Nanobody variants against a bacterial glycine cleavage system H protein

Target sequence: MKYTEEHEWLRVEDDVVVVGITAHASEQLGDVVFVELPEVGTEVSKDDDAVVIESVKAASDILSPLDGEIVEVNEVLADEPGKVNEDPEGDAWFFKIKASDPSQMDDYMDEAAYKKFIG

Starting nanobody, numbered sequentially along the chain like the target: QVQLQESGGGLVQAGGSLRLSCAASGSTFSTYVMGWYRQAPGKEREFVATIRSRGRTGYADSVKGRFTISRDNAKNTVYLQMNSLKPEDTAVYYCAVAEESGGLAIYEYDYWGQGTQVTVSS

Structure prediction before any mutation:
């Protein structure tokens, strides 16, 4: 599993990468009240806009961590945004991306490095 | 410090339109995330619309297709065009801004306006 400095987690699952936010990010956001997911089939480059998140106190954007195609989104988050707070590193994944350049994963942190990054 | 002033609220009949404005002073507007929230009596504050510094917008399902958020960076102003108004849109509307922060993708809304009342009669 890989982690970004923007508090995303990335899990390889067969031929796709599953993307979500860490428990740390979920705690910093507070109660999530709005999620807008990308459209399935969207081609993205690294750092393109993907997900819009609003909480009771904050705004957040998930930018795509990889070049690729969005192949699946977790539609329940748009209907029940609070699930982001309930299980951020499990059931509340945001989207799956089929990476066009898997080597982009090599620069991201492992869990030990991420834990040091957040202190 | 950023100060926010909402305007444009009032009493309107169902099906009518209003345009809310929120003028910001005190710093560079183009780097802010801007949002509209609303609160009806006895209810929690709820999300209405957002506009990011790069122009991407988002809308609560209850207002999608009826409300449009926009910003004019030269005037340091965010707008909410509200069409096809319904009695359930009755609330105090607040604008809020979050400054972009380096290194983190979480922008806290540190600045809120005082609110403007919108009342939609049936």
């Amino acid at each position: 599993m890989k982690y970004t400095e923007e508090h995303e987690w990335l899990r390889v699952e067969d031929d796709v990468v599953v993307v979500g936010i860490t428990a740390h990010a979920s705690e910093q956001l507070g109660d999530v009240v709005f999620v807008e997911l990308p459209e399935v089939g969207t081609e993205v480059s690294k750092d393109d806009d993907a997900v819009v998140i609003e909480s009771v106190k904050a705004a957040s954007d998930i930018l795509s961590p990889l070049d690729g195609e969005i192949v699946e989104v977790n539609e329940v988050l748009a209907d029940e945004p609070g699930k982001v707070n309930e299980d951020p590193e499990g059931d509340a994944w945001f989207f799956k991306i089929k990476a066009s350049d898997p080597s982009q994963m090599d620069d991201y942190m492992d869990e030990a490095a991420y834990k040091k990054f957040i202190g | 410090q950023v100060q926010l002033q909402e305007s444009g609220g009032g009493l309107v009949q169902a099906g009518g339109s209003l345009r809310l404005s929120c003028a910001a002073s005190g710093s560079t507007f183009s780097t802010y995330v801007m949002g509209w929230y609303r609160q009806a009596p006895g209810k929690e504050r709820e999300f209405v619309a957002t506009i990011r510094s790069r122009g991407r917008t988002g809308y609560a399902d209850s207002v999608k297709g009826r409300f449009t958020i926009s910003r004019d960076n030269a005037k340091n102003t965010v707008y909410l065009q509200m069409n096809s108004l319904k009695p359930e849109d009755t609330a105090v509307y607040y604008c809020a801004v979050a400054e972009e922060s380096g290194g983190l993708a979480i922008y806290e809304y540190d600045y809120w306006g005082q609110g403007t009342q919108v009342t939609v009669s049936s």

All structures and effects described here came from computational predictions, and none was measured.

The first variant combined Y59V in CDR2 with L104V and A105R in CDR3, and was a better predicted binder than the start. R105 kept alanine's backbone hydrogen bond to target S60 and its packing on target E6, while its longer side chain also reached target L63. V104 only grazed target H7, where leucine had packed, and position 59 stayed marginal. Elsewhere, binder Y32 gained a hydrogen bond to target D61. No single replacement could be credited, and all three were carried forward.

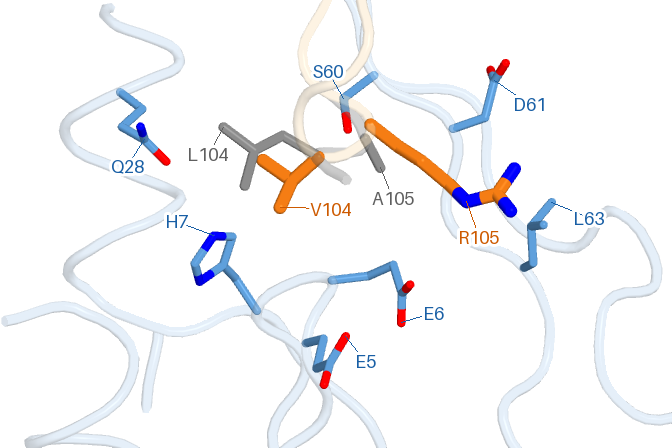
A105R and L104V near target E6, H7, S60 and L63, with old side chains gray, new ones orange and target residues blue. Here and below, any dashes link polar atoms that lie close in one sampled model; only those that persist from model to model count as bonds in the text.

Y32M in CDR1, with R54F and R56K in CDR2, was predicted to weaken binding. Both arginines had formed salt bridges with target D49, whereas F54 and K56 merely packed against it. M32 lost the hydrogen bond to target D61. Removing several polar contacts from this acidic surface at once may have been the cost.

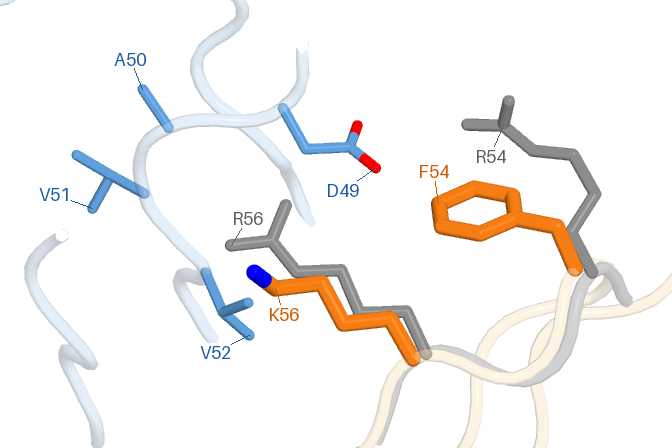
R56K and R54F near target D49, A50 and V52.

Y107I in CDR3 gave a poorer predicted binder. The main-chain hydrogen bond to target A59 survived, as it needs no particular side chain. Other contacts shifted, including loss of the salt bridge from binder R56 to target D49, but the local contacts did not explain the decline.

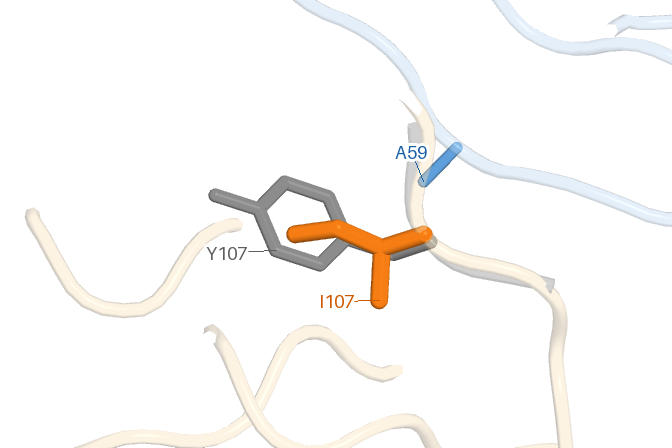
Y107I beside target A59.

Pairing G58N in CDR2 with Y109D in CDR3 was predicted to be severely damaging, and no reliable complex emerged. Y109 had hydrogen-bonded to target E54 and packed along target K57, A58 and A59. Aspartate would remove that bulk and put a negative charge near target E54, although asparagine at position 58 could also have been responsible.

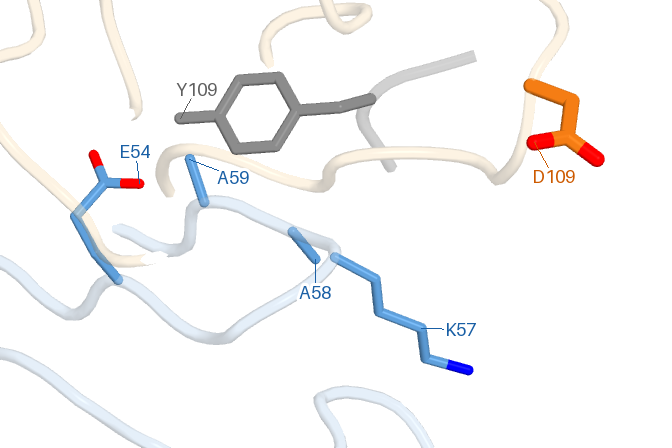
Y109D, laid onto the earlier design's pose, near target E54, K57, A58 and A59.

R105K weakened predicted binding. Lysine preserved the charge, the packing on target E6 and the backbone hydrogen bond to target S60, but no longer packed on target L63. This suggested that arginine's reach and broad guanidinium group mattered beyond its charge.

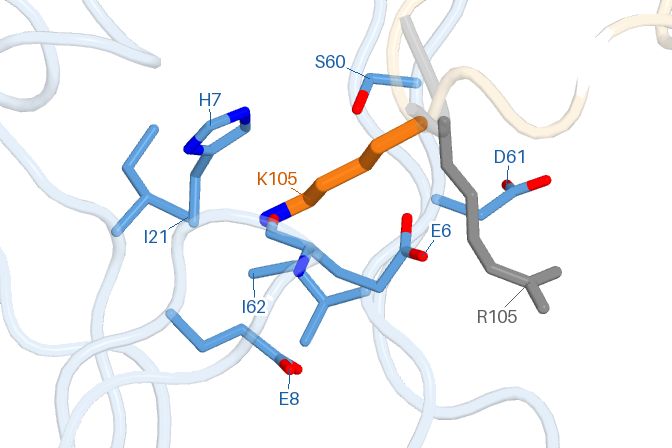
R105K near target E6, E8, S60 and D61.

With R52G in CDR2, the nanobody became a much poorer predicted binder. R52 had formed salt bridges with target E54 and D61, while glycine made no lasting contact. New salt bridges from binder R105 to target D61 and binder K64 to target E36 apparently could not compensate.

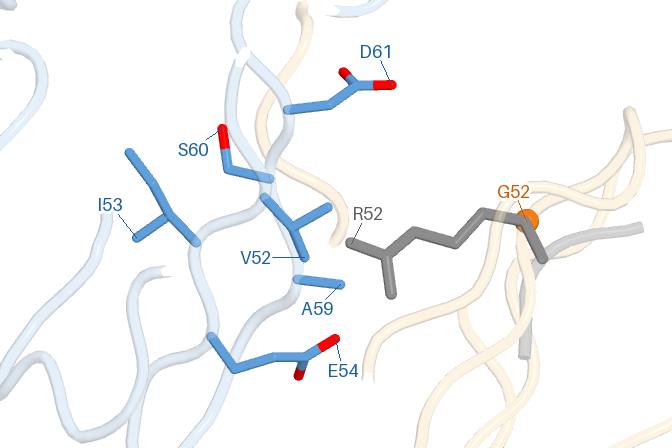
R52G near target E54, S60 and D61.

R56M was predicted to be tolerated, with no clear change, and was not kept. Methionine still packed on target D49 and V52 but gave up the salt bridge to the former and a hydrogen bond to the backbone of target A50. Packing therefore seemed more important here than charge.

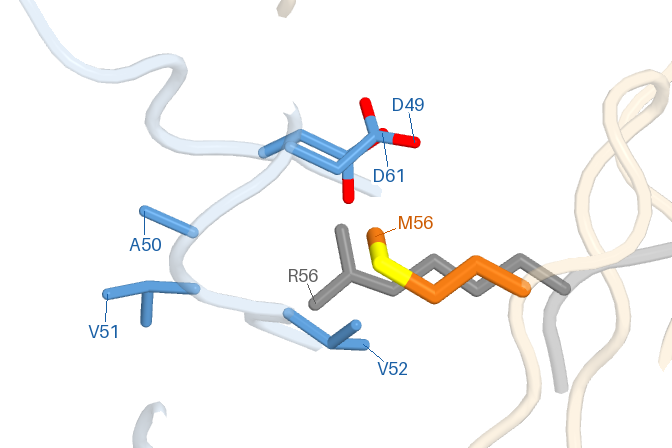
R56M near target D49, A50 and V52.

Together, Y32H, R52K and Y107D were predicted to weaken binding greatly. K52 retained both salt bridges but stopped packing on target D61, and H32 lost the hydrogen bond to that residue. D107 kept its main-chain bond to target A59, though its negative charge may have suited this acidic target poorly.

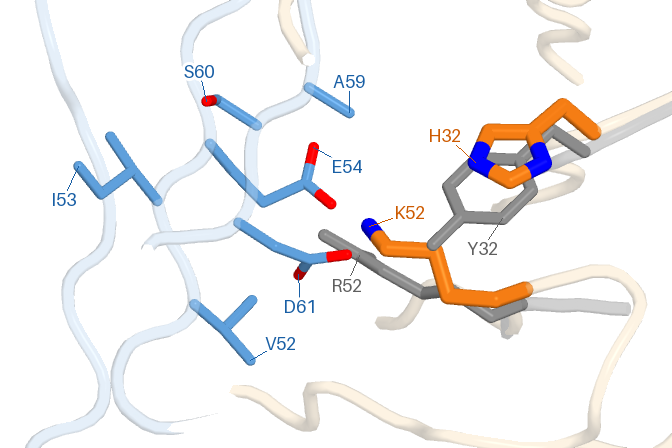
R52K and Y32H near target E54, S60 and D61.

The variant carrying R54L and Y109A was a far poorer predicted binder and could not be placed on the target with confidence. Leucine could not replace the salt bridge to target D49, and alanine offered little to cover target K57, A58 and A59. Either loss might have been decisive.

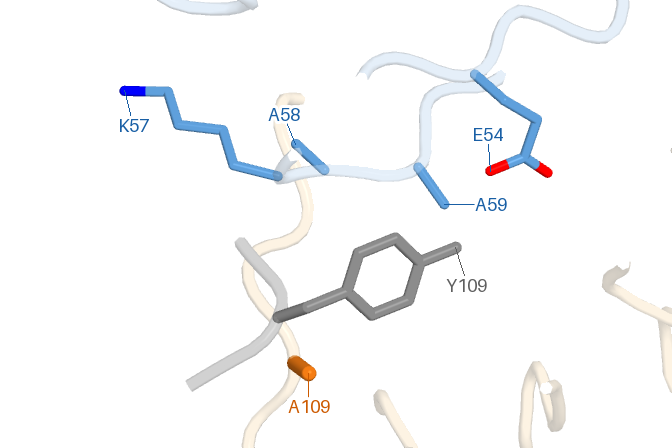
Y109A near target E54, K57, A58 and A59.

R52N left predicted binding about the same and was not adopted. Asparagine gave up the salt bridges to target E54 and D61 but hydrogen-bonded to target D49, while binder R54 and R105 both paired with target D61. Unlike glycine, a polar side chain seemed able to stand in for R52 with help from nearby arginines.

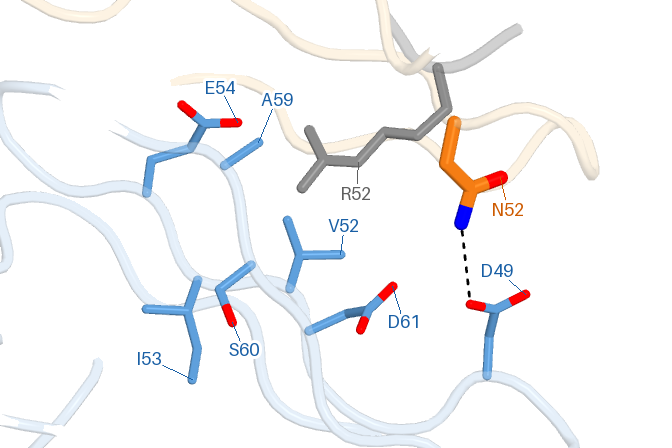
R52N near target D49, E54 and D61.

The combination of Y32P, I106L and Y107S was predicted to be damaging. In CDR3, I106 had packed on target helix residues A25, Q28 and L29; leucine left A25 and touched target A58 instead. P32 lost the hydrogen bond to target D61, and S107 kept the main-chain bond to target A59. The altered helix fit was one possible cause among several.

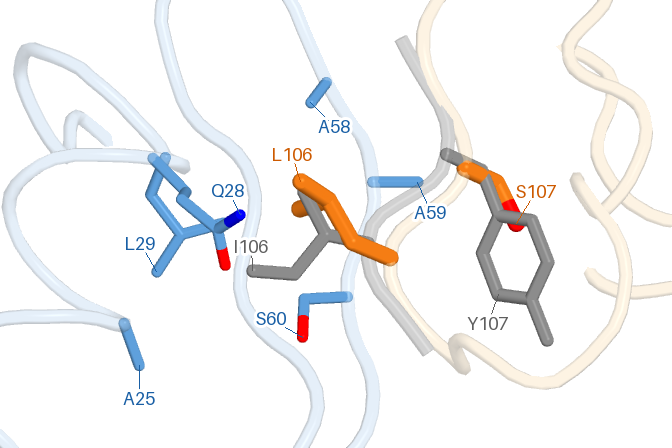
I106L and Y107S near target A25, Q28, L29 and A59.

Y32N with Y109I was predicted to strengthen binding, and this variant became the best design so far. I109 kept the main-chain hydrogen bond and packing with target K57, but lost tyrosine's contacts with target E54, A58 and A59. N32 made no persistent contact, so neither tyrosine was essential. The gain may have arisen elsewhere: binder Y37 packed on target V56, binder R54 added a salt bridge to target D61, and binder R52 bonded to the backbone of target S60.

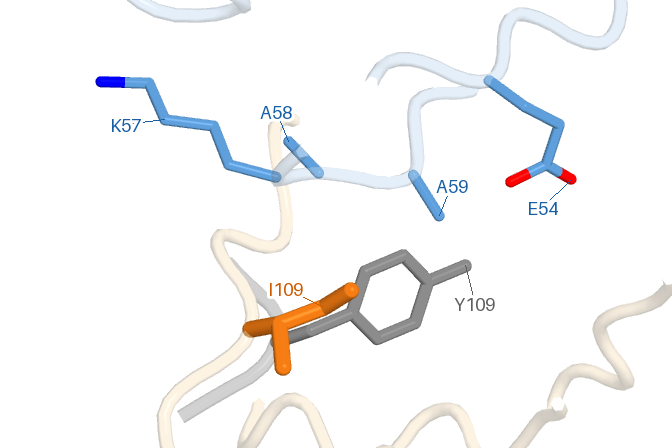
Y109I near target E54, K57, A58 and A59.

Making R52K, R56Q and R105N together was predicted to be highly damaging, leaving no dependable binding arrangement. These arginines had formed salt bridges with target E54 and D61, with D49, and with E6, respectively. Losing two positive charges, along with the reach of R105 to target L63, plausibly contributed.

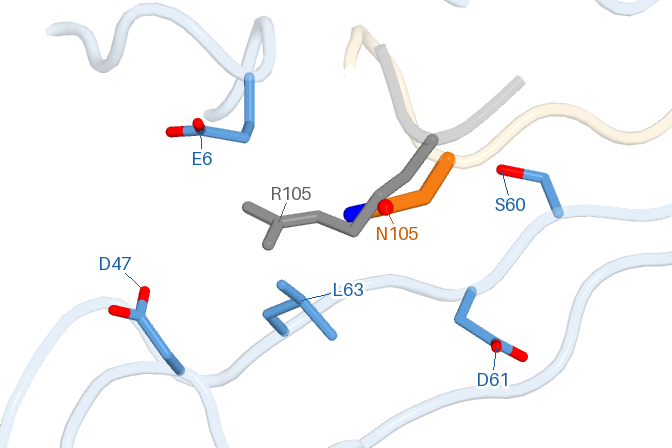
R105N near target E6, S60, D61 and L63.

G58S produced a poorer predicted binder. Glycine had only brushed target F34, V52 and E54, whereas serine packed on F34 and E54 and hydrogen-bonded to the latter. Meanwhile, binder R54 lost its salt bridge to target D61. The added contacts did not help, perhaps because even a small side chain disturbed a close fit.

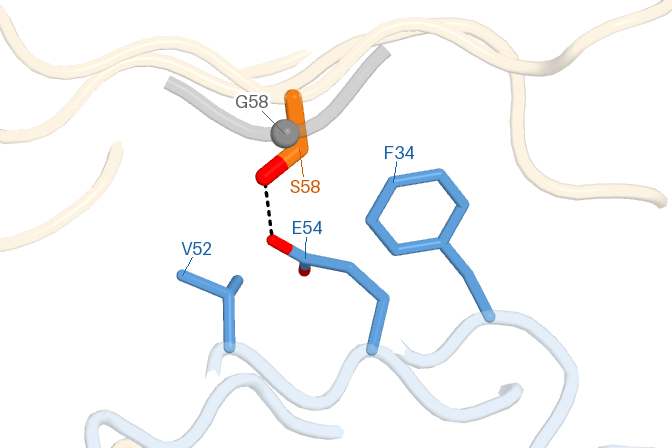
G58S near target F34, V52 and E54.

E108I in CDR3 was predicted to be advantageous and was carried forward. Glutamate had packed on target K57 and formed a salt bridge with it, while isoleucine made only glancing contact with target Q28, K57 and A58. Binder V33 regained packing on target A59, as did binder R52 on target D61. Shedding a negative charge near an acidic target may have outweighed the lost salt bridge.

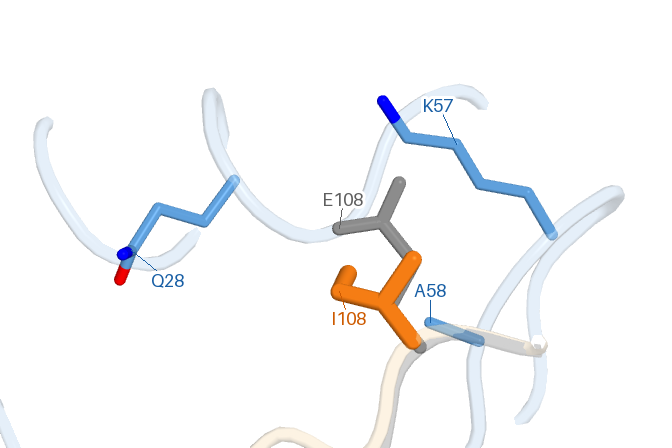
E108I near target Q28, K57 and A58.

R52I with R54L was predicted to weaken binding sharply, and no convincing complex was found. The two arginines had shared salt bridges to target D49, E54 and D61. Hydrophobic side chains could offer these carboxylates neither charge nor hydrogen bonds, a likely reason for the decline.

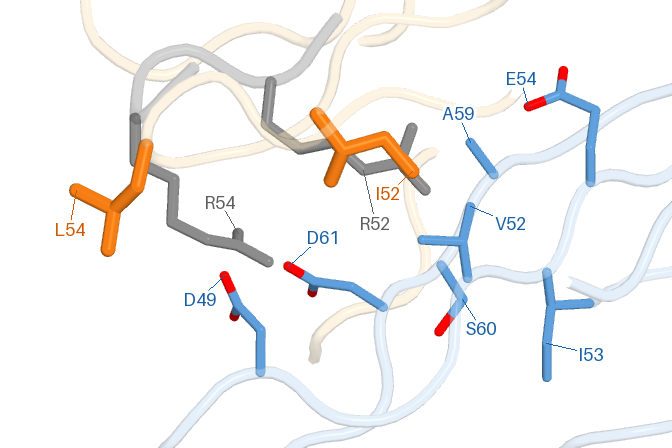
R52I and R54L near target D49, E54 and D61.

G58K made a far poorer predicted binder, with no trustworthy placement on the target. Lysine might have complemented target E54 in charge, but it put a long side chain where glycine had lain beside target F34 and V52. As with serine, limited room was a plausible explanation.

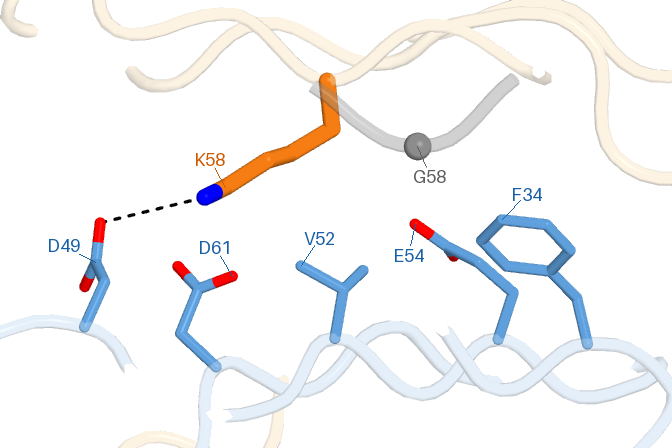
G58K near target F34, V52 and E54.

R54K with V59L was predicted to be damaging. K54 held neither of arginine's salt bridges to target D49 and D61, while L59, like valine, scarcely met target F34. The contacts pointed to position 54, although the two replacements were not separated.

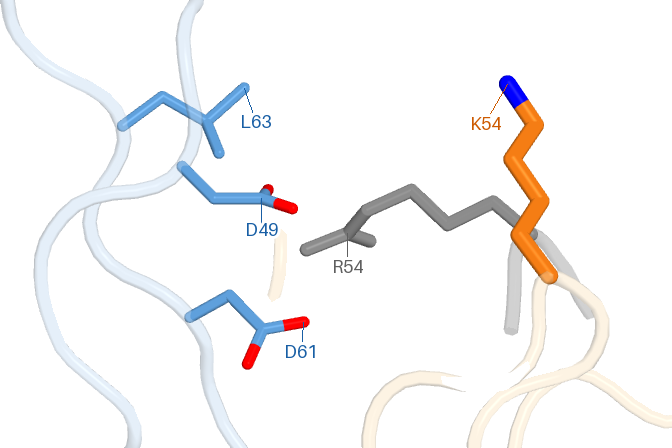
R54K near target D49 and D61.

The overall best design carried Y32N, Y59V, L104V, A105R, E108I and Y109I. It was a far better predicted binder than the start, with a confidently modelled interface.

Final nanobody: QVQLQESGGGLVQAGGSLRLSCAASGSTFSTNVMGWYRQAPGKEREFVATIRSRGRTGVADSVKGRFTISRDNAKNTVYLQMNSLKPEDTAVYYCAVAEESGGVRIYIIDYWGQGTQVTVSS

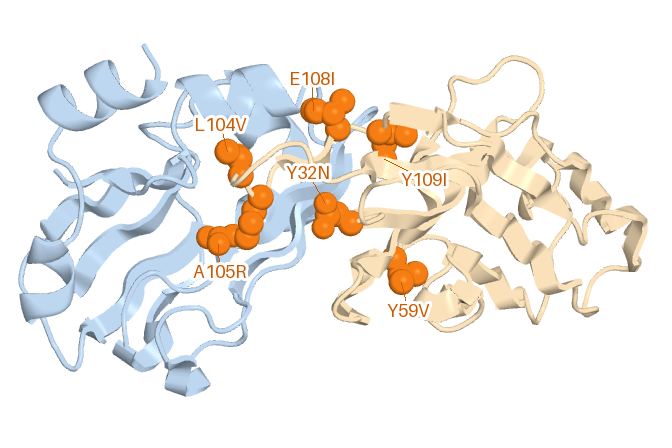
The final complex, with the target pale blue, the binder pale orange and side chains that differ from the start as orange spheres.

For this target, the predictions favored arginines facing the acidic residues: binder R52 and R54 at target D49, E54 and D61, and binder R105 near target E6, E8 and L63. Asparagine was tolerated at binder position 52, and methionine preserved the packing on target V52 at position 56. Binder I106 covered the target helix, while the main chain of binder Y107 and I109 paired with target A59 and K57. Tyrosine was preferred to isoleucine at position 107, and isoleucine to glutamate at 108. Binder Y37, F47 and T50, never varied, contacted target V56, F34 and E54, respectively. The predictions disfavored enlarging binder G58, placing glycine at 52 or swapping R105 for lysine. Less certainly, since these came only in combinations, they also disfavored replacing R54 or putting alanine or aspartate at 109.